# Minibinder mutations against a head completion adaptor

The last residue of the target chain, a methionine, formed part of the binding site studied here, along with several helices and loops rich in charged side chains. The target was a head completion adaptor from an unclassified Caudoviricetes virus, possibly just one domain of it.

Target sequence: MKEYQIDRDTAESEFEQICETMGVEVDEDIMAKDDREDFAKHRERIIKSIMTGVVTVESGVPSVVCSDGETVVFREPTGGALLQPMKKGEDELNRIYKIAGSLTGGTAKLNKRPMKDYRPMMSLTSLFISM

Starting binder, 86 residues: MPSRRRRRRRWRRRRRAVARRLGITPDTLRDWEFDLALGGDSISAFIALREKDPAAANGLMREAVGGNATVEELRRKLADLRAALA

All structures and binding outcomes here came from prediction, and none was measured. At each step a script mutated the working design, meaning the best binder so far. Mutated positions are always the binder's.

## Step 1: R to Q at position 14, V to I at 71, R to M at 75

R14 lay against target E92, near the like-charged R95. In helix 5, V71 touched target Y97, N111 and Y118 and made a backbone hydrogen bond with R113, while R75 leaned on Y97.

The variant was probably a weaker binder than the working design and was dropped. Q14 only grazed the target, I71 lost Y97 and the backbone bond, and M75 had no stable partner. Any of these losses could have contributed.

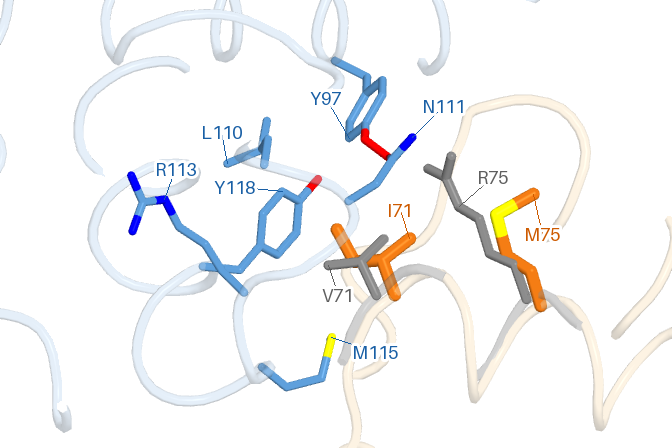
V to I at position 71 and R to M at 75 near target Y97, N111 and Y118, with old side chains gray, new ones orange and target residues blue. Throughout, dashed lines are the polar contacts of just the one model drawn; a bond that most other predictions lack is treated as absent in the text.

## Step 2: R to H at position 16, V to L at 71, R to V at 75

R16 formed a salt bridge with target D34, and V71 and R75 both touched target Y97.

The predicted verdict was neutral, so the working design stayed. H16 hardly reached D34, V75 disengaged, and L71 kept the packing but not the backbone bond. The pose shifted, and new salt bridges, including binder R15 to target D38, may have compensated.

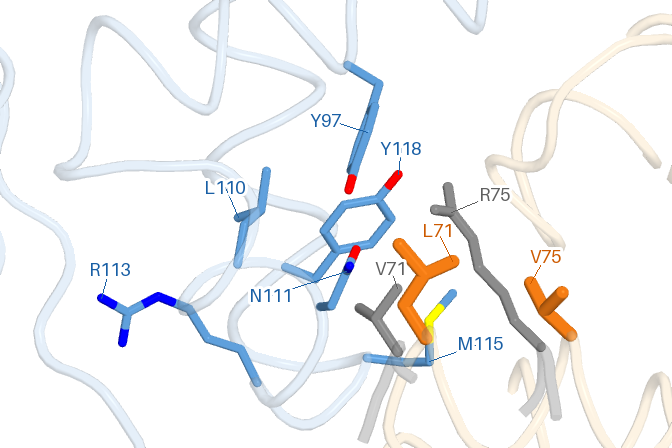
V to L at position 71 and R to V at 75 near target Y97, N111 and Y118.

## Step 3: R to L at position 14, T to S at 70, R to H at 75

R14 touched target E92, the loop residue T70 touched target K112 and R113, and R75 touched target Y97.

Predicted binding worsened, and the variant was discarded. L14 still met E92, but S70 reached only K112 and H75 let go of Y97. Threonine's extra methyl group may have helped it fit this loop.

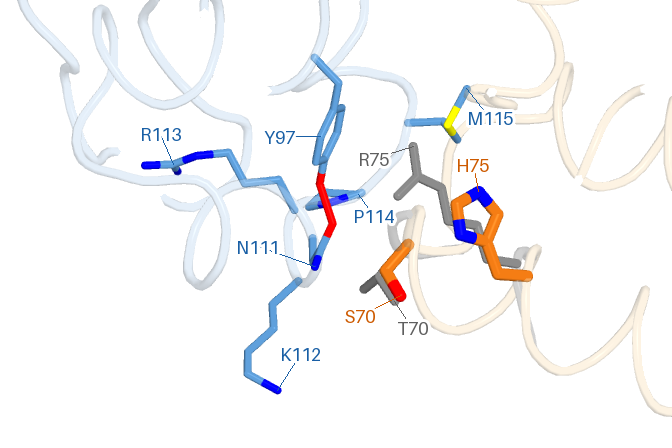
T to S at position 70 and R to H at 75 near target Y97, K112 and R113.

## Step 4: F to G at position 34, A to L at 64

F34, in helix 2, nestled among target H42, R45, M122, S123 and S126. The backbone of A64 hydrogen-bonded to target R119.

The mutations were predicted to leave a far poorer binder and were dropped. The complex could not be modelled with confidence. Glycine removes a hydrophobic side chain and tends to destabilize helices, a plausible cause, though L64 was not tested separately.

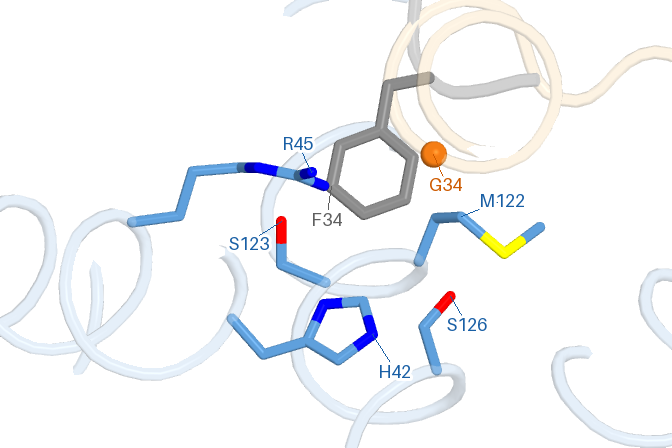
F to G at position 34 among target H42, R45, M122, S123 and S126.

## Step 5: R to W at position 16, I to V at 43, N to H at 68

R16 paired with target D34, I43 brushed target L93, and N68 hydrogen-bonded to target K116.

The variant would presumably bind on par with the working design, and it was not adopted. W16 rested against D34, V43 stayed peripheral, and H68 only skimmed target P114 and K116. As in step 2, the salt bridge from position 16 seemed dispensable.

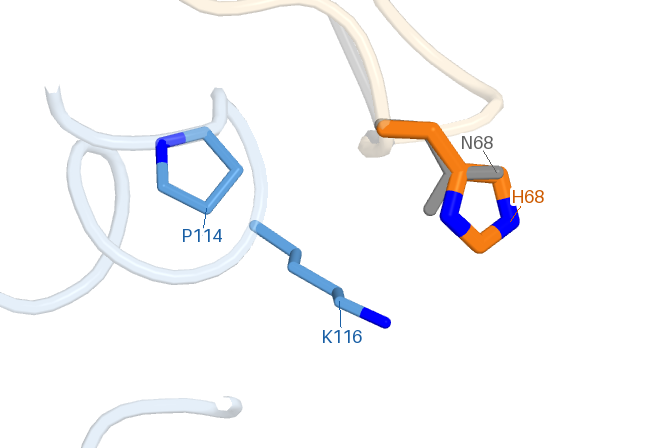
N to H at position 68 beside target P114 and K116.

## Step 6: A to E at position 17, F to L at 34, R to Q at 75

A17 had no lasting target contact, F34 occupied the patch around target M122, and R75 leaned on target Y97.

The mutations produced tighter predicted binding, and all three entered the working design. E17 remained unengaged, L34 touched target R45 and M122, and Q75 hydrogen-bonded to target Y97 and N111. Glutamine's amide suited those polar partners and leucine stayed hydrophobic, but neither could be credited alone.

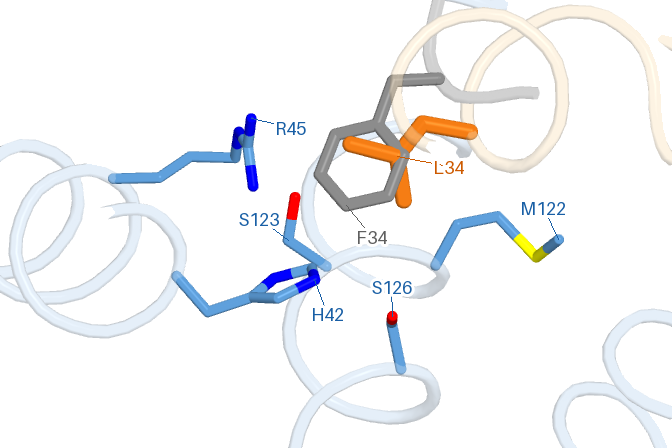
F to L at position 34 beside target R45 and M122.

## Step 7: R to H at position 8, R to L at 12, G to R at 40

In helix 1, R8 held the target's terminal S130 and M131, while R12 made a salt bridge with target D35 and hydrogen-bonded to the S130 backbone. The backbone of G40 bonded to target D91 and N94.

This variant was probably the weaker binder and was set aside. H8 kept only S130, L12 touched D35 without a charge to pair with it, and R40 lost the backbone bonds. Neighboring binder bonds to N94 also vanished, suggesting a disturbed loop.

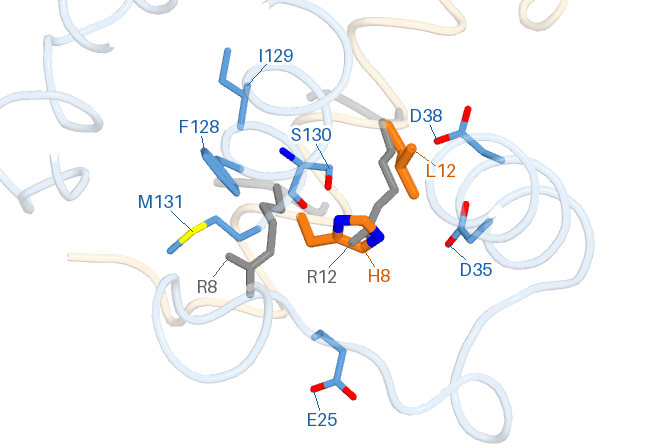
R to H at position 8 and R to L at 12 near target D35, S130 and M131.

## Step 8: R to S at position 7, R to Y at 8, E to Y at 72

R7 grazed target L83, and R8 held target S130 and M131. E72 made a backbone bond with target N111 and a salt bridge with K112.

The computed verdict was strongly unfavorable, and nothing was kept. S7 brushed M131, and Y8 lay against target D35 and S130. Y72 retained N111 but lost the salt bridge, possibly a costly change beside a lysine.

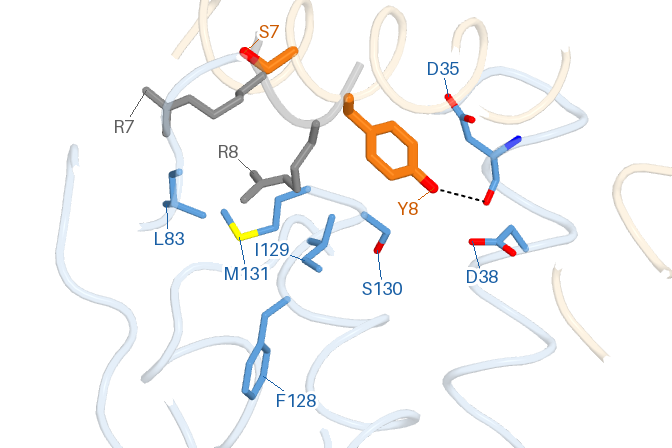
R to Y at position 8 and R to S at 7 near target D35, L83, S130 and M131.

## Step 9: R to A at position 8, L to I at 29, N to M at 68

R8 touched target S130 and M131, hydrogen-bonding to the latter's backbone. L29 had no regular partner, and N68 bonded to target K116.

Predicted binding worsened sharply, so the working design stood. A8 kept the packing without the bond, I29 stayed unengaged, and M68 scarcely reached K116. Backbone bonds from binder L38 and G39 to target N94 also disappeared, so the damage may have been partly indirect.

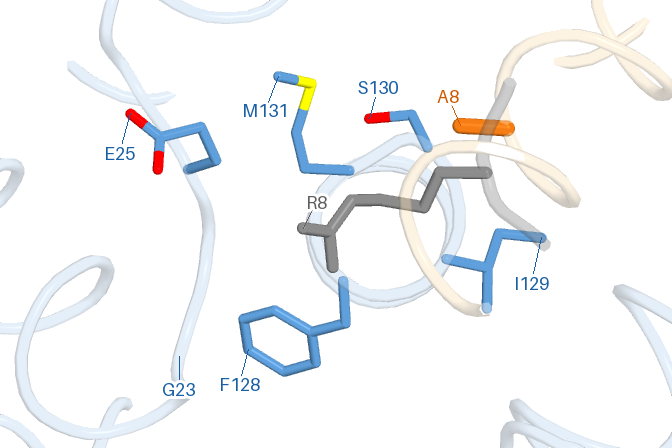
R to A at position 8 beside target S130 and M131.

## Step 10: G to F at position 39, V to L at 65, A to S at 69

All three residues hydrogen-bonded through their backbones: G39 to target N94, V65 to target R119 and A69 to target M115.

The set was predicted to leave a much poorer binder and was discarded. L65 and S69 kept their bonds, whereas F39 lost contact. The loop may have needed a backbone shape that glycine adopts more easily.

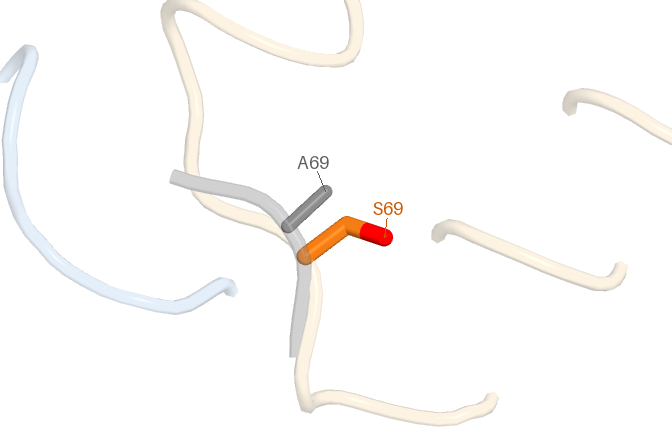
A to S at position 69, with no target residue close enough to be drawn.

## Step 11: R to T at position 15, G to M at 39, V to R at 71

R15 formed a salt bridge with target D38, and G39 bonded to target N94. V71 touched target N111 and Y118 and paired backbones with R113.

The variant would presumably bind far more weakly, and it was dropped. T15 disengaged, M39 merely brushed target L93, and the pose moved. R71 hydrogen-bonded to target Y97, N111 and Y118 but lost the R113 bond. Its new bonds apparently could not offset the losses.

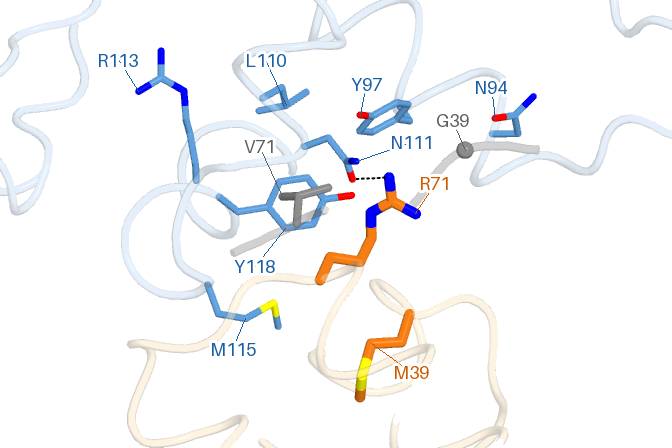
V to R at position 71 and G to M at 39 near target N94, Y97, N111 and Y118.

## Step 12: R to L at position 14, D to E at 31, S to H at 42

R14 lightly touched target E92, D31 made a salt bridge with target R45, and S42 hydrogen-bonded to target N94.

The result was much weaker predicted binding, and the mutations were not retained. L14 settled against E92, but E31 and H42 both lost their partners. Glutamate kept the charge, so side-chain length may have mattered at position 31.

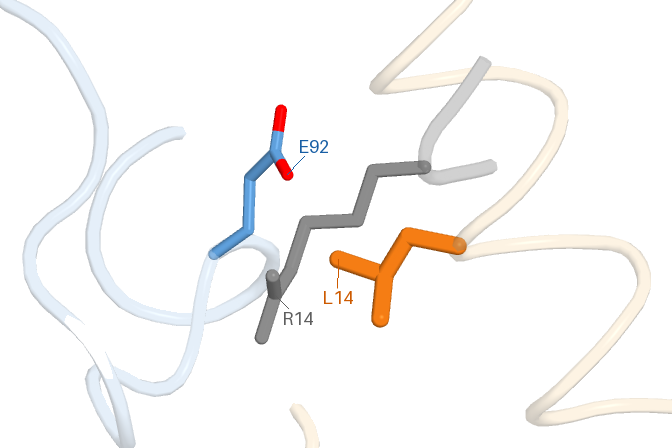
R to L at position 14 beside target E92.

## Step 13: A to I at position 37, I to H at 43

The backbone of A37 bonded to target Y118. I43 touched target L93, and its backbone bonded to target D91.

The variant was probably weaker than the working design, which stayed. I37 kept its bond and added packing with target L93, Y97 and M122. H43 lost the D91 bond, and helix 1 lost bonds to the target's tail, perhaps outweighing that gain.

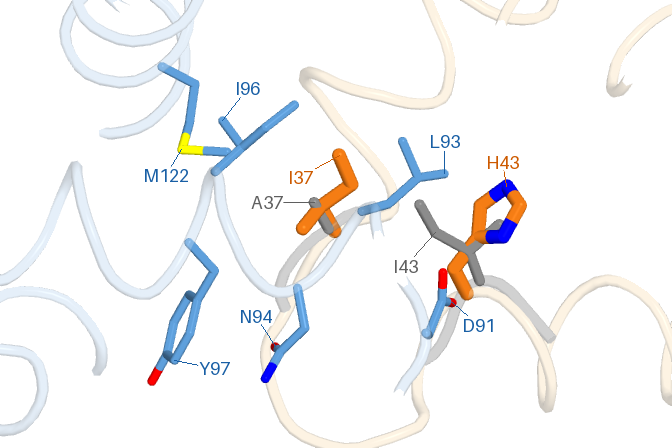
A to I at position 37 and I to H at 43 near target D91, L93, Y97 and M122.

## Step 14: R to A at position 8, N to E at 68

R8 held target S130 and M131, and N68 hydrogen-bonded to target K116.

The predicted verdict was favorable, and both mutations joined the working design. A8 touched only M131, while E68 formed a salt bridge with K116. That charge pair was a likely contributor, though it was never tested alone. A8 had also appeared in step 9, so the drop there probably involved its companion mutations.

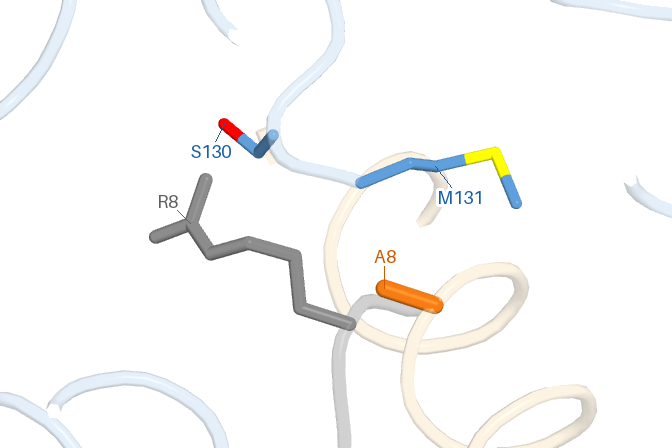
R to A at position 8 beside target S130 and M131, with the old binder laid onto the new pose.

## Step 15: L to F at position 34, L to P at 38, G to M at 39

L34 rested on target M122 and L38 on target M115, while G39 skimmed target N94 and Y97.

Predicted binding worsened, and the variant was set aside. F34 reached target L93, M122 and S126, P38 moved to target Y97 and Y118, and M39 found no partner. Binder G40 lost its bonds to target D91 and N94, suggesting a reshaped loop.

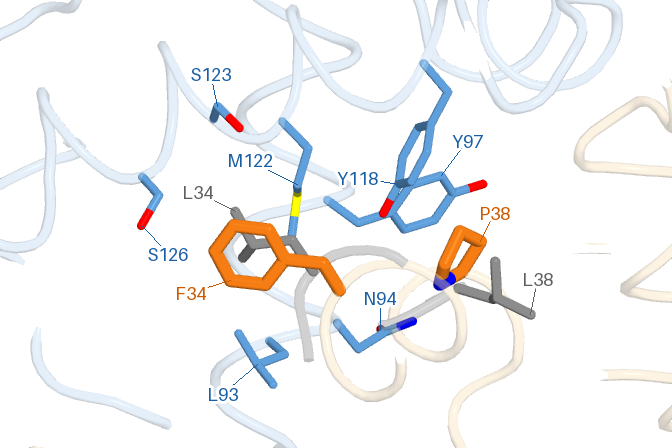
L to F at position 34 and L to P at 38 near target L93, Y97, Y118 and M122.

## Step 16: D to N at position 31, E to R at 33, E to D at 72

D31 grazed target R45, and E33 grazed target L93. E72 lay against target N111 and K112, forming a salt bridge with the lysine.

The mutations were predicted to leave a far poorer binder and were dropped. N31 remained marginal, R33 met target I96, and the shorter D72 lost K112. Removing negative charge near a basic target surface may also have hurt.

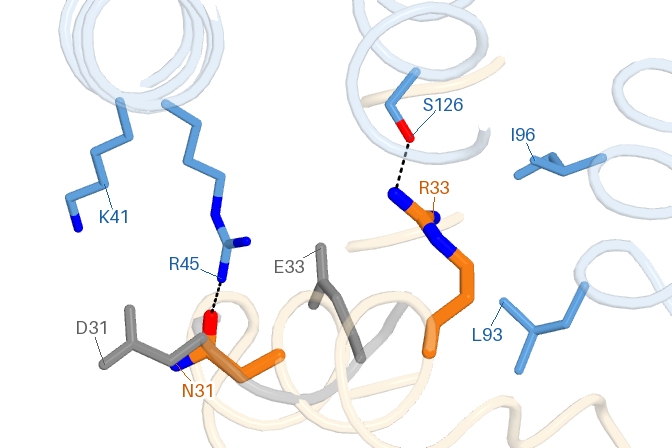
E to R at position 33 and D to N at 31 near target R45, L93 and I96.

## Step 17: L to Y at position 34, E to D at 72

L34 touched target M122, and E72 engaged target N111 and K112.

The variant would presumably bind much more weakly, and it was discarded. Y34 left M122 for target R45, with a backbone bond to R119. D72 kept the salt bridge this time but no longer nestled against K112. Charge alone was apparently insufficient, or tyrosine fitted poorly.

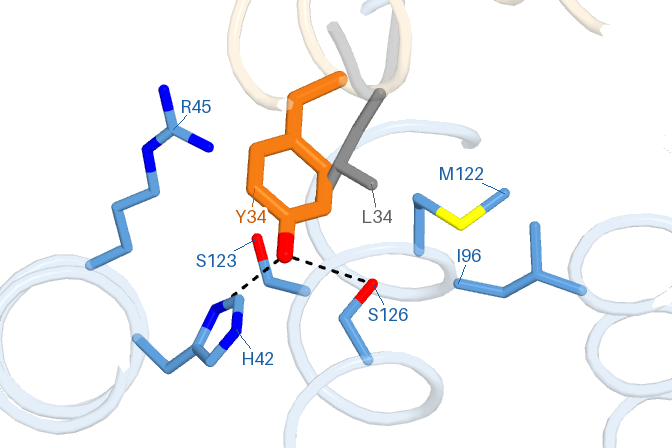
L to Y at position 34 near target R45 and M122.

## Step 18: D to E at position 31, E to I at 72

D31 only brushed target R45, while E72 held target N111 and K112.

The pair produced far weaker predicted binding and was not kept. E31 still hardly met R45, and I72 retained N111 but lost K112. Binder D35 also lost its salt bridge with target R119. The missing charge pairs were a plausible cause.

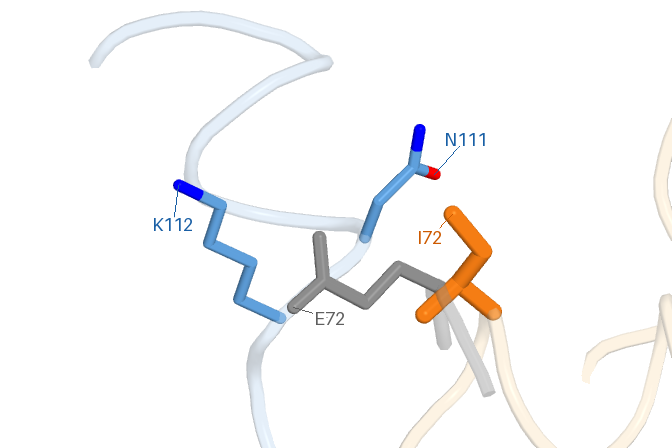
E to I at position 72 beside target N111 and K112.

## The final design and what the target wanted

The best design came from step 14 and carried A8, E17, L34, E68 and Q75. It was predicted to bind far better than the start, with a confidently modelled interface.

Final sequence: MPSRRRRARRWRRRRREVARRLGITPDTLRDWELDLALGGDSISAFIALREKDPAAANGLMREAVGGEATVEELQRKLADLRAALA

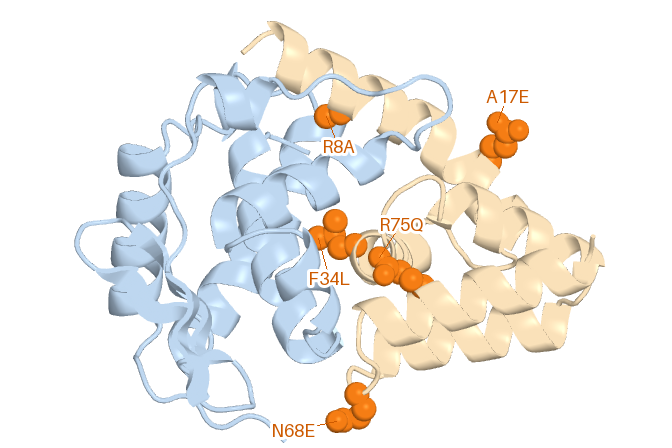
The final complex, with the target pale blue, the binder pale orange and side chains that differ from the start as orange spheres.

The predictions favored charges matched to each part of the site. Binder R12, R15 and R30 faced the target's acidic D35 and D38, while binder D35, E68 and E72 paired with target R119, K116 and K112, respectively.

They also favored moderately sized hydrophobic side chains, with binder L34 on target M122, L38 and L74 on target M115, and V71 against target Y118. Binder Q75 offered an amide to target N111, and alanine sufficed at position 8. Backbone bonds carried much of the rest, joining binder positions 40 to 43 to target D91 and N94, and positions 65 to 72 to the target stretch from N111 to R119.

Mutations to avoid, judging by the predictions, included bulky replacements for binder G39 or G40, glycine or tyrosine at position 34, and the tested replacements for R14, D31 and E72. Each appeared only in variants predicted to be weaker, though always alongside other mutations.